The binder covered a largely hydrophobic surface on a nuclear transport factor 2 family protein from an unclassified Bradyrhizobium. Aromatic and aliphatic side chains from the target's strands, helices and loops formed this patch, bordered by a loop carrying an arginine and a glutamate. The 72-residue minibinder met it mainly through its second and fourth helices.

Target sequence: MSSAESVIAGELAKWSDAFAHNDWNALTQLYSLNALLYGSAPQLFHGEGIKSYFNALPPLSGAKASFSGVKVVPIGSTLINVAGIVSFSIPTRLESLAFRITLVYVIEEGAWKIISHHVSQKAA

Starting binder: MDLLAMTPEEIAEELRRRARTMTPPRFFSLLFSLDDNTDSPETKAAKRRVAAEVGREDKEMRFFAYFFLGPQ

The two are predicted to dock like this:
């Protein structure tokens, strides 16, 4: 396993764990203050707006996010380009909802941070 | 029914009907898909009204309403 693949596996695990525990503070700490986020909502969130968006999510016990089909492309030593599928599920229901996701990670003060987050629905 | 020809009120009623039969993530994914580039302010408002209605009685709907529509 490459160093970049190991880093990203750890970062995505942090994202999934924070989401599953509704730990929005932990989740938002994964983002750079310079990050741009287009998620499932139509608005663009930037910096403190990302914190506001996630911190205001209503609590939902048992919701999960999982990543699959992940491709990891390091660019130099300070940036990692990532794409994959993120699936959201609720324990009381069998269906999950999948999005295509692109993430860009950069290193800031010794920690990897998301600077770009974009999702789109899969084509029919 | 032709969604492009519907008034905001007609869209709201159609969405209420669908909310009774769809899971929260599917319902809100559909809502987002139907309005992604062309919705009028009035249609967006109607969709937000339905999201608020379904979210008052169901915490899963409330979570996904915020997740898919963002802050009001």
């Amino acid at each position: 396993m490459s160093s970049a693949e190991s880093v990203i596996a750890g970062e995505l695990a942090k994202w999934s764990d924070a989401f599953a525990h509704n730990d929005w503070n932990a989740l938002t700490q994964l983002y750079s203050l310079n990050a741009l986020l287009y998620g499932s909502a139509p608005q663009l969130f930037h910096g403190e707006g990302i914190k506001s968006y996630f911190n205001a999510l209503p609590p939902l016990s048992g919701a999960k996010a999982s990543f699959s089909g992940v491709k990891v492309v390091p660019i130099g030593s300070t940036l990692i380009n990532v794409a994959g599928i993120v699936s959201f599920s609720i324990p009381t229901r069998l269906e999950s909802l999948a999005f295509r996701i692109t993430l860009v990670y950069v290193i800031e003060e010794g920690a990897w941070k998301i600077i770009s987050h974009h999702v789109s629905q899969k084509a029919a | 029914m032709d969604l492009l020809a519907m008034t905001p009120e007609e869209i709201a009623e159609e969405l209420r009907r669908r909310a009774r039969t769809m899971t929260p993530p599917r319902f809100f994914s559909l809502l987002f898909s139907l309005d992604d580039n062309t919705d009028s302010p009035e249609t967006k408002a109607a969709k937000r009204r339905v999201a608020a209605e379904v979210g008052r009685e169901d915490k899963e709907m409330r979570f996904f309403a915020y997740f898919f529509l963002g802050p009001q």

All structures and outcomes here were computed, with no affinity measurements behind them.

## Variant 1: D58Y+F68S

In the starting binder, Asp58 had no steady target contact, while Phe68 rested against the target's Ser40, Leu97 and Phe99. The predicted effect was negative. No reliable pose emerged, possibly because serine could not cover the hydrophobic surface as the ring had.

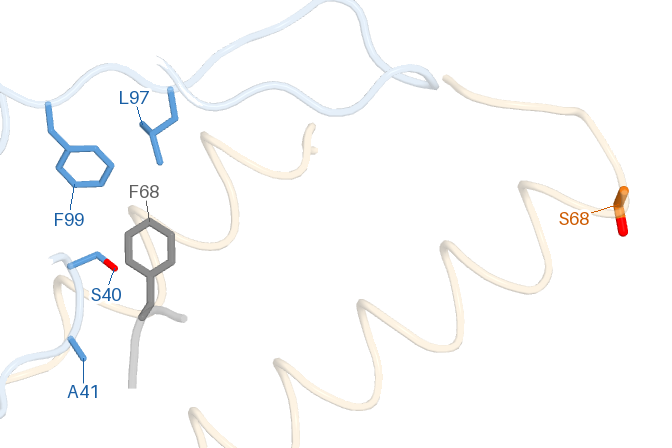
F68S overlaid on the earlier pose near target Ser40, Leu97 and Phe99, with the old side chain gray, the new one orange and target residues blue. Here and below, any dashes link polar atoms that lie close in one sampled model; the description keeps to bonds found in a majority of the models.

## Variant 2: T23D+S29T

Binder Thr23 touched target Arg93 and hydrogen-bonded to Glu95; binder Ser29 touched target Leu97 and hydrogen-bonded to Gln121. The predicted effect was neutral, so the start remained the running best. Asp23 formed a salt bridge with Arg93, but both hydrogen bonds disappeared and Thr29 only grazed its neighbors. Gains and losses may have canceled.

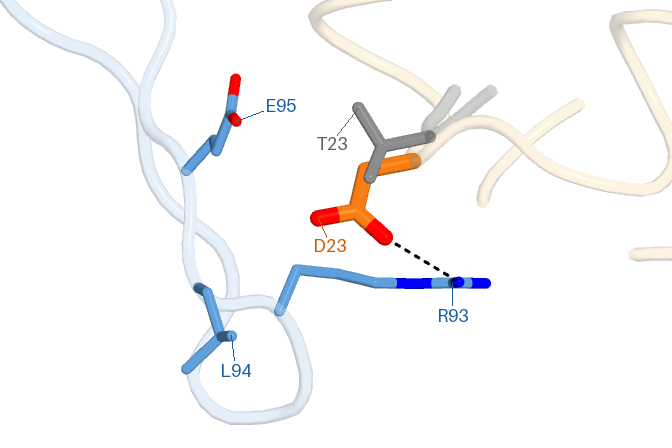
T23D beside target Arg93, Leu94 and Glu95.

## Variant 3: P24D+Y66F

Binder Pro24 lay against target Arg93. Binder Tyr66 contacted target Tyr53, Ala56, Leu57 and Pro58, and hydrogen-bonded to the Tyr53 backbone. The pair was expected to help greatly and became the running best.

Phe66 kept the same packing, suggesting that this mostly nonpolar site did not need the hydroxyl. Asp24 sat against target Glu95 despite their like charges, and binder Thr23 traded its Glu95 hydrogen bond for a backbone bond to Arg93. Phe66 seemed the likelier contributor, but neither change was tested alone.

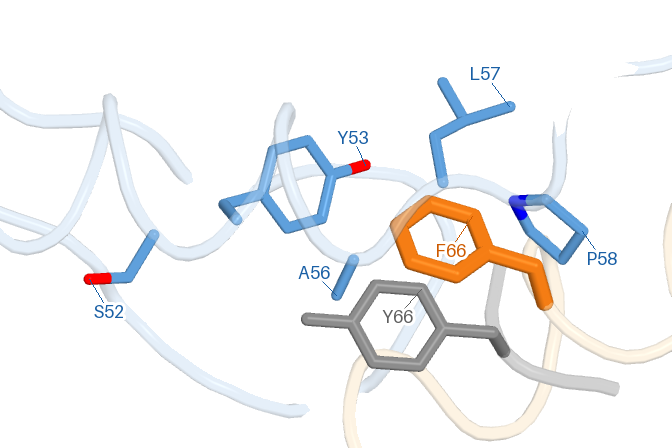
Y66F among target Tyr53, Ala56, Leu57 and Pro58.

## Variant 4: F32H+K47I

Neither Phe32 nor Lys47 of the running best touched the target steadily. Replacing them had a strongly negative predicted effect, and the binder could not be placed with confidence. The contacts did not explain this.

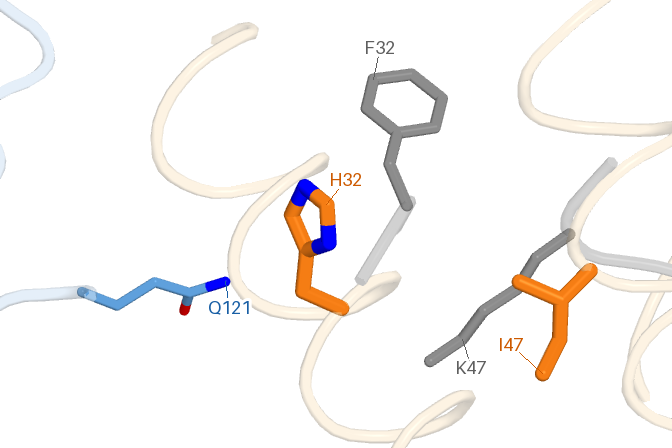
F32H+K47I overlaid on the earlier pose, with target Gln121.

## Variant 5: R26L+L69M

Binder Arg26 leaned on target Glu95, and the backbone of binder Leu69 hydrogen-bonded to target Gln43. These changes were expected to hurt badly. Met69 kept the bond, but Leu26 only brushed target Leu97, and binder Asp24 and Pro25 lost their packing against Glu95. Removing a positive charge near two acidic residues may have been costly.

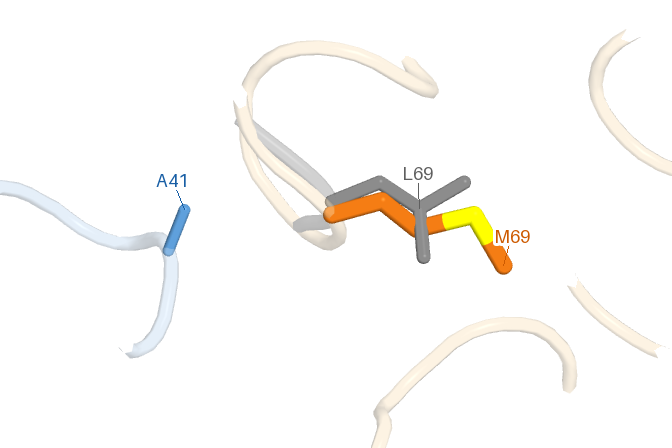
L69M near target Ala41.

## Variant 6: R26A+P71I

Binder Arg26 contacted target Glu95, while binder Pro71 sat against target Phe45, Tyr53 and Ala56. The predicted effect was large and negative. The pose shifted, leaving Ala26 scarcely in reach of Glu95 and Ile71 without a steady partner. Both edges of the interface had probably loosened.

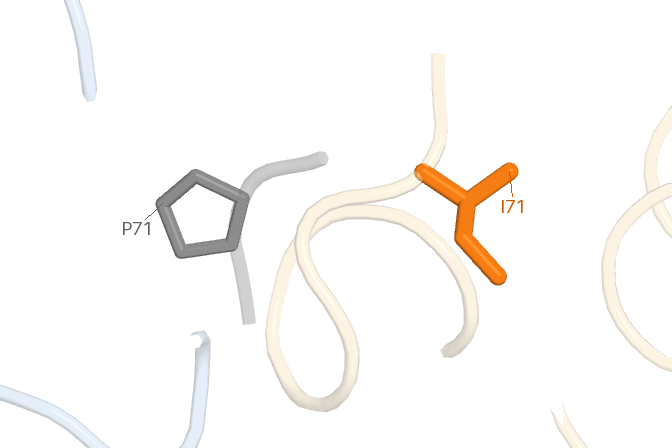
P71I, with the old binder overlaid on the new pose and no target residue close enough to draw.

## Variant 7: R62H+F67W

Binder Arg62 touched target Pro58. Binder Phe67 made backbone hydrogen bonds to target Ser40 and Ala41, and nestled against Phe88, Leu97 and Phe99. The pair was expected to hurt severely. No dependable pose was found; tryptophan may have been too bulky for the site, though losing Arg62 could also have mattered.

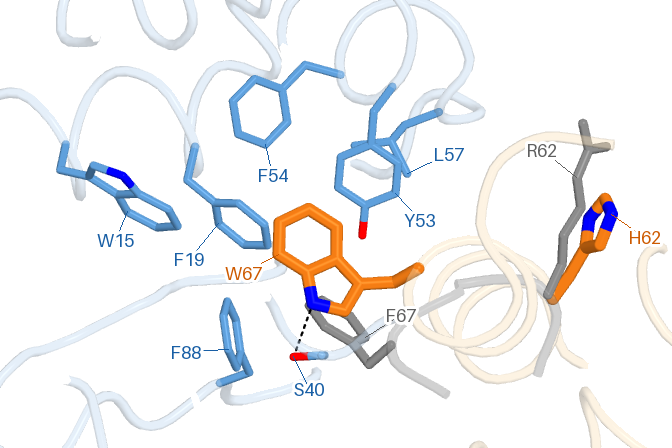
R62H+F67W with target Trp15, Phe19, Tyr53, Leu57 and Phe88.

## Variant 8: E60N+F64L

Binder Glu60 formed a salt bridge with target Arg93, hydrogen-bonded to Thr92 and touched Leu60 and Ile90. Binder Phe64 contacted target Ile90, Arg93 and Leu97. A strongly negative effect was predicted. Asn60 retained only Ile90, and Leu64 just grazed target Leu94. Lost charge pairing and reduced hydrophobic coverage were both plausible causes.

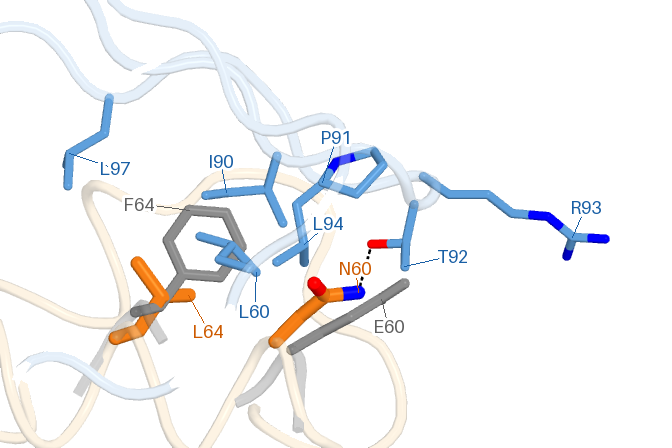
E60N+F64L beside target Ile90, Thr92, Arg93 and Leu97.

## Variant 9: D24P+F32H

Binder Asp24 lay against the like-charged target Glu95, and binder Phe32 had no steady partner. The predicted effect was positive, and this variant became the running best.

The restored Pro24 met target Arg93 again, binder Thr23 regained its hydrogen bond to Glu95, and His32 settled against target Ser40, Leu97 and Phe99. Relief of charge repulsion, the new packing or both could explain the gain. Since variant 4 also carried His32, its result probably reflected K47I or the presence of Asp24.

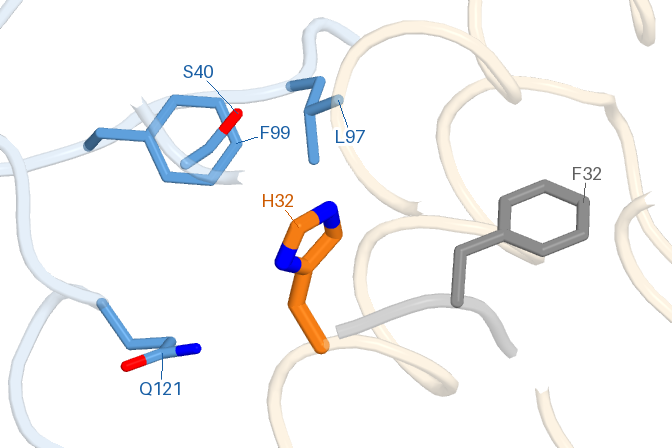
F32H near target Ser40, Leu97, Phe99 and Gln121, with the old binder overlaid on the new pose.

## Variant 10: R62Y+L69N

Binder Arg62 rested on target Pro58, and binder Leu69 bonded through its backbone to target Gln43. Changing both was expected to hurt greatly. The complex had no trustworthy pose, leaving the cause unresolved.

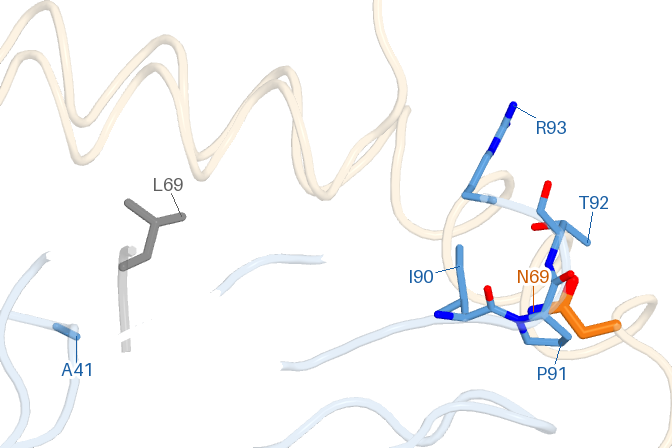
L69N overlaid on the earlier pose, with target Ala41, Ile90 and Arg93.

## Variant 11: F67L+L69F

The ring of binder Phe67 contacted target Phe19, Phe88, Leu97 and Phe99, while binder Leu69 bonded to target Gln43. The predicted effect was strongly negative. Both positions kept their backbone hydrogen bonds, but Leu67 packed against Phe88 alone, suggesting that it underfilled the hydrophobic site.

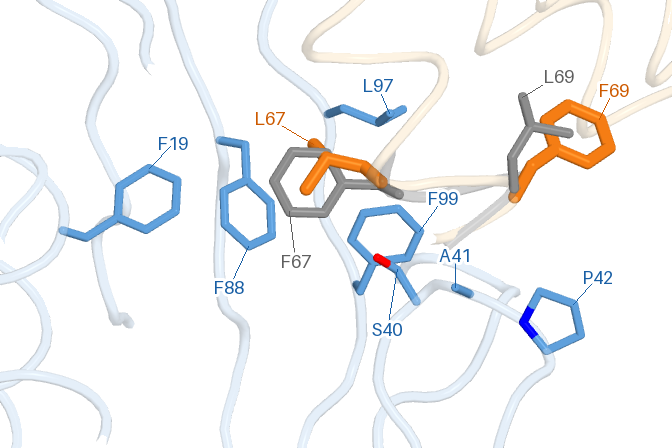
F67L+L69F with target Phe19, Ser40, Ala41, Phe88, Leu97 and Phe99.

## Variant 12: P24Q+L69I

Binder Pro24 touched target Arg93, and binder Leu69 held its backbone bond to target Gln43. This pair was expected to hurt considerably. No pose could be assigned reliably. Losing proline's rigidity or putting a beta-branched residue in the fourth helix might have disturbed the binder's shape.

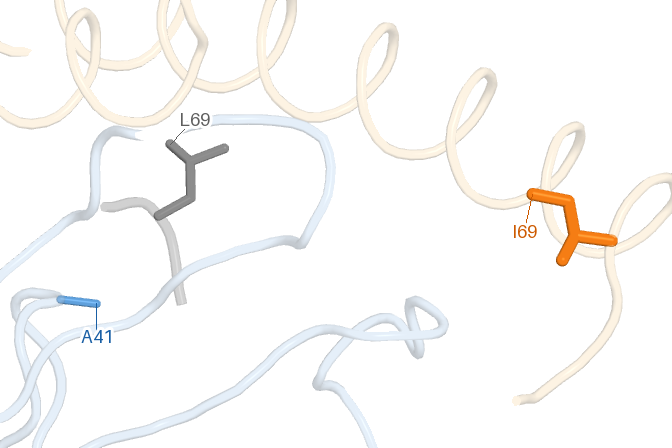
L69I overlaid on the earlier pose near target Ala41.

## Variant 13: F63I+L69I

Binder Phe63 lay among target Phe19, Leu57, Leu60, Ala63 and Ile90; binder Leu69 bonded to target Gln43. Here the predicted effect was negative. Ile69 kept its bond, while Ile63 gained target Pro58 but lost Ala63 and Ile90, perhaps for lack of reach. Target Arg93 also exchanged its packing with binder residues 23 to 25 for contacts with binder Asp58 and Met61.

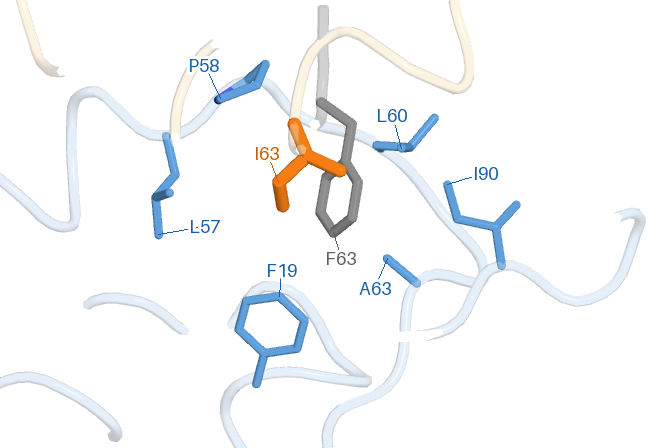
F63I among target Phe19, Leu57, Pro58, Leu60, Ala63 and Ile90.

## Variant 14: R26K+L69Y

Binder Arg26 met target Glu95, and the backbone of binder Leu69 bonded to target Gln43. The changes were expected to hurt substantially. Lys26 and Tyr69 preserved those contacts, which therefore offered no explanation. Binder His32 did trade target Leu97 and Phe99 for Gln121, a possible indirect cost.

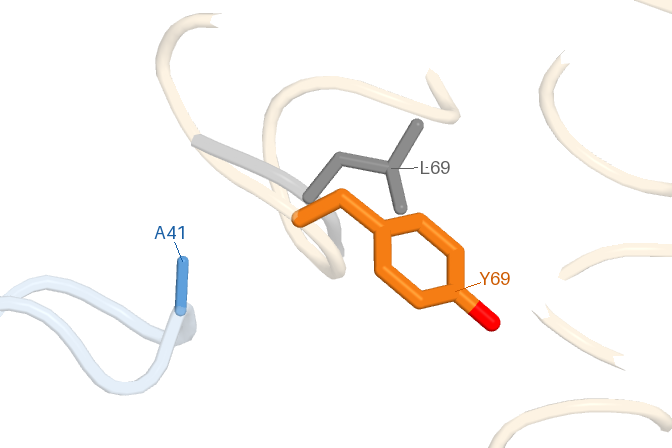
L69Y near target Ala41.

## Variant 15: F68V+P71Y

Binder Phe68 only skimmed target Ala41 and Pro42 in the running best, whereas binder Pro71 sat against target Phe45, Tyr53 and Ala56. A large negative effect was predicted, with no credible pose. Tyrosine may not have fitted proline's site, and valine may have weakened the helix.

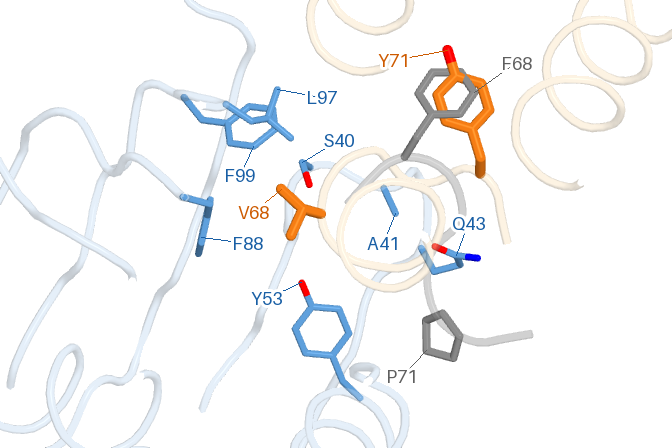
F68V+P71Y overlaid on the earlier pose, with target Ala41, Gln43, Tyr53 and Phe99.

## Variant 16: P25G+F67L

Binder Pro25 contacted target Arg93, Glu95 and Ser96, and binder Phe67 reached target Phe19, Phe88, Leu97 and Phe99. Together the changes were expected to hurt badly. Gly25 replaced its packing with a backbone hydrogen bond to Glu95. Leu67 kept its backbone bonds but again packed only against Phe88. Smaller contact surfaces and glycine's flexibility were likely penalties.

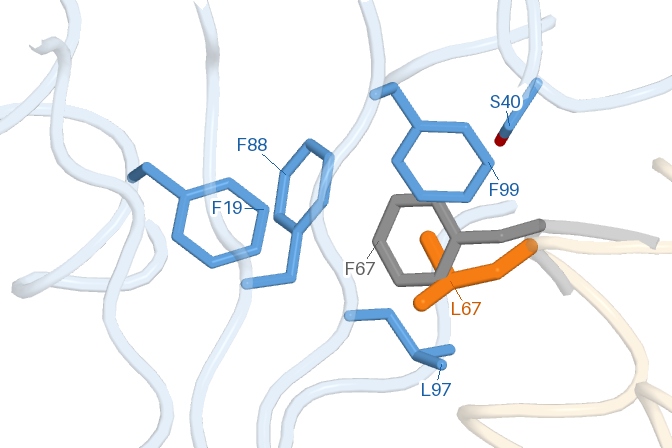
F67L among target Phe19, Phe88, Leu97 and Phe99.

## Variant 17: F28L+R62Q

Binder Phe28 touched target Leu97, and binder Arg62 touched target Pro58. The predicted effect was sharply negative, and the binder's placement was uncertain. Histidine and tyrosine at position 62 had also come with uncertain poses, hinting that arginine mattered more than its modest contact suggested.

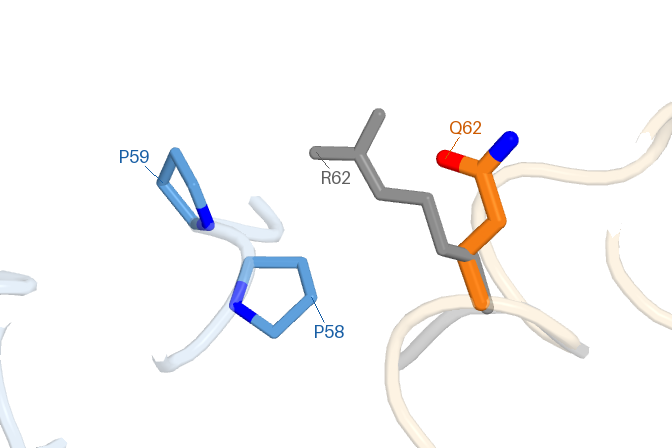
R62Q beside target Pro58 and Pro59.

## Variant 18: H32E+F67L

Binder His32 lay against target Ser40, Leu97 and Phe99, while binder Phe67 contacted target Phe19, Phe88, Leu97 and Phe99. This combination was expected to hurt. Glu32 retained only Phe99, and Leu67 only Phe88 and its backbone bonds. Neither reached Leu97, and a carboxylate probably suited this nonpolar surface poorly.

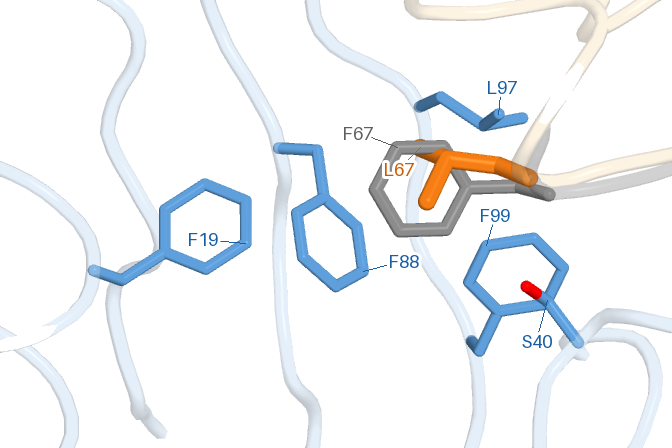
F67L with target Phe19, Ser40, Phe88, Leu97 and Phe99.

## Variant 19: P25L+P71K

Binder Pro25 rested on target Arg93, Glu95 and Ser96, and binder Pro71 on target Phe45, Tyr53 and Ala56. The predicted effect was strongly negative. No convincing pose emerged, possibly because both prolines had supplied backbone rigidity as well as compact packing.

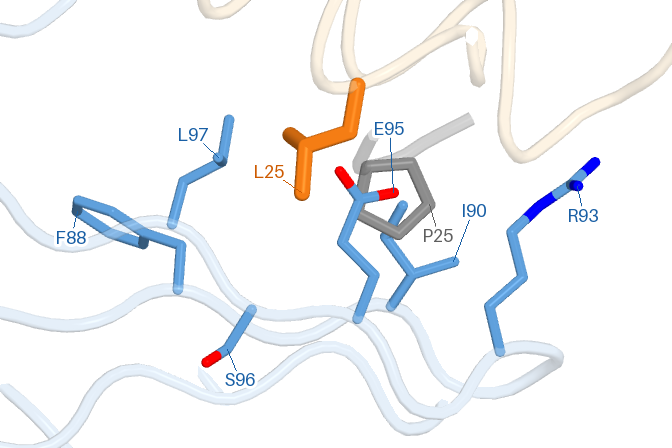
P25L near target Arg93, Glu95, Ser96 and Leu97.

## The overall best

Variant 9 was the best design, with a large positive predicted effect relative to the start. Because position 24 had returned to proline, its net changes were F32H+Y66F.

Final binder: MDLLAMTPEEIAEELRRRARTMTPPRFFSLLHSLDDNTDSPETKAAKRRVAAEVGREDKEMRFFAFFFLGPQ

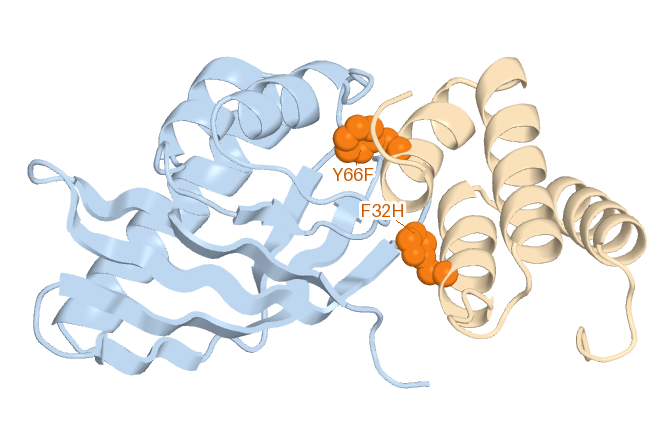
The final complex, with the target pale blue, the binder pale orange and the F32H+Y66F side chains as orange spheres.

## What the predictions favored

The predictions favored an aromatic face on the binder's fourth helix. Binder Phe63, Phe64 and Phe67 covered the target surface around Phe19, Leu57, Phe88, Ile90, Leu97 and Phe99, while binder Phe66 lay against target Tyr53, Ala56, Leu57 and Pro58. From the second helix, Phe28 and His32 added rings around target Leu97. The backbones of binder residues 67 and 69 hydrogen-bonded to target Ser40, Ala41 and Gln43.

At the edges, the favored design combined complementary polar groups with compact prolines. Binder Glu60 paired with target Arg93 and Thr92, and binder Thr23 and Arg26 met target Glu95. Binder Pro24 and Pro25 lay along that same loop, and binder Pro71 covered target Phe45.

The predictions disfavored variants that replaced the fourth helix's phenylalanines with smaller side chains, enlarged binder Phe67, or gave up binder Pro25, Arg26, Glu60, Arg62 or Pro71. Every replacement of binder Leu69 also came with a predicted loss, even where its backbone bond survived. All changes were made in pairs, so these preferences for individual positions remain inferences.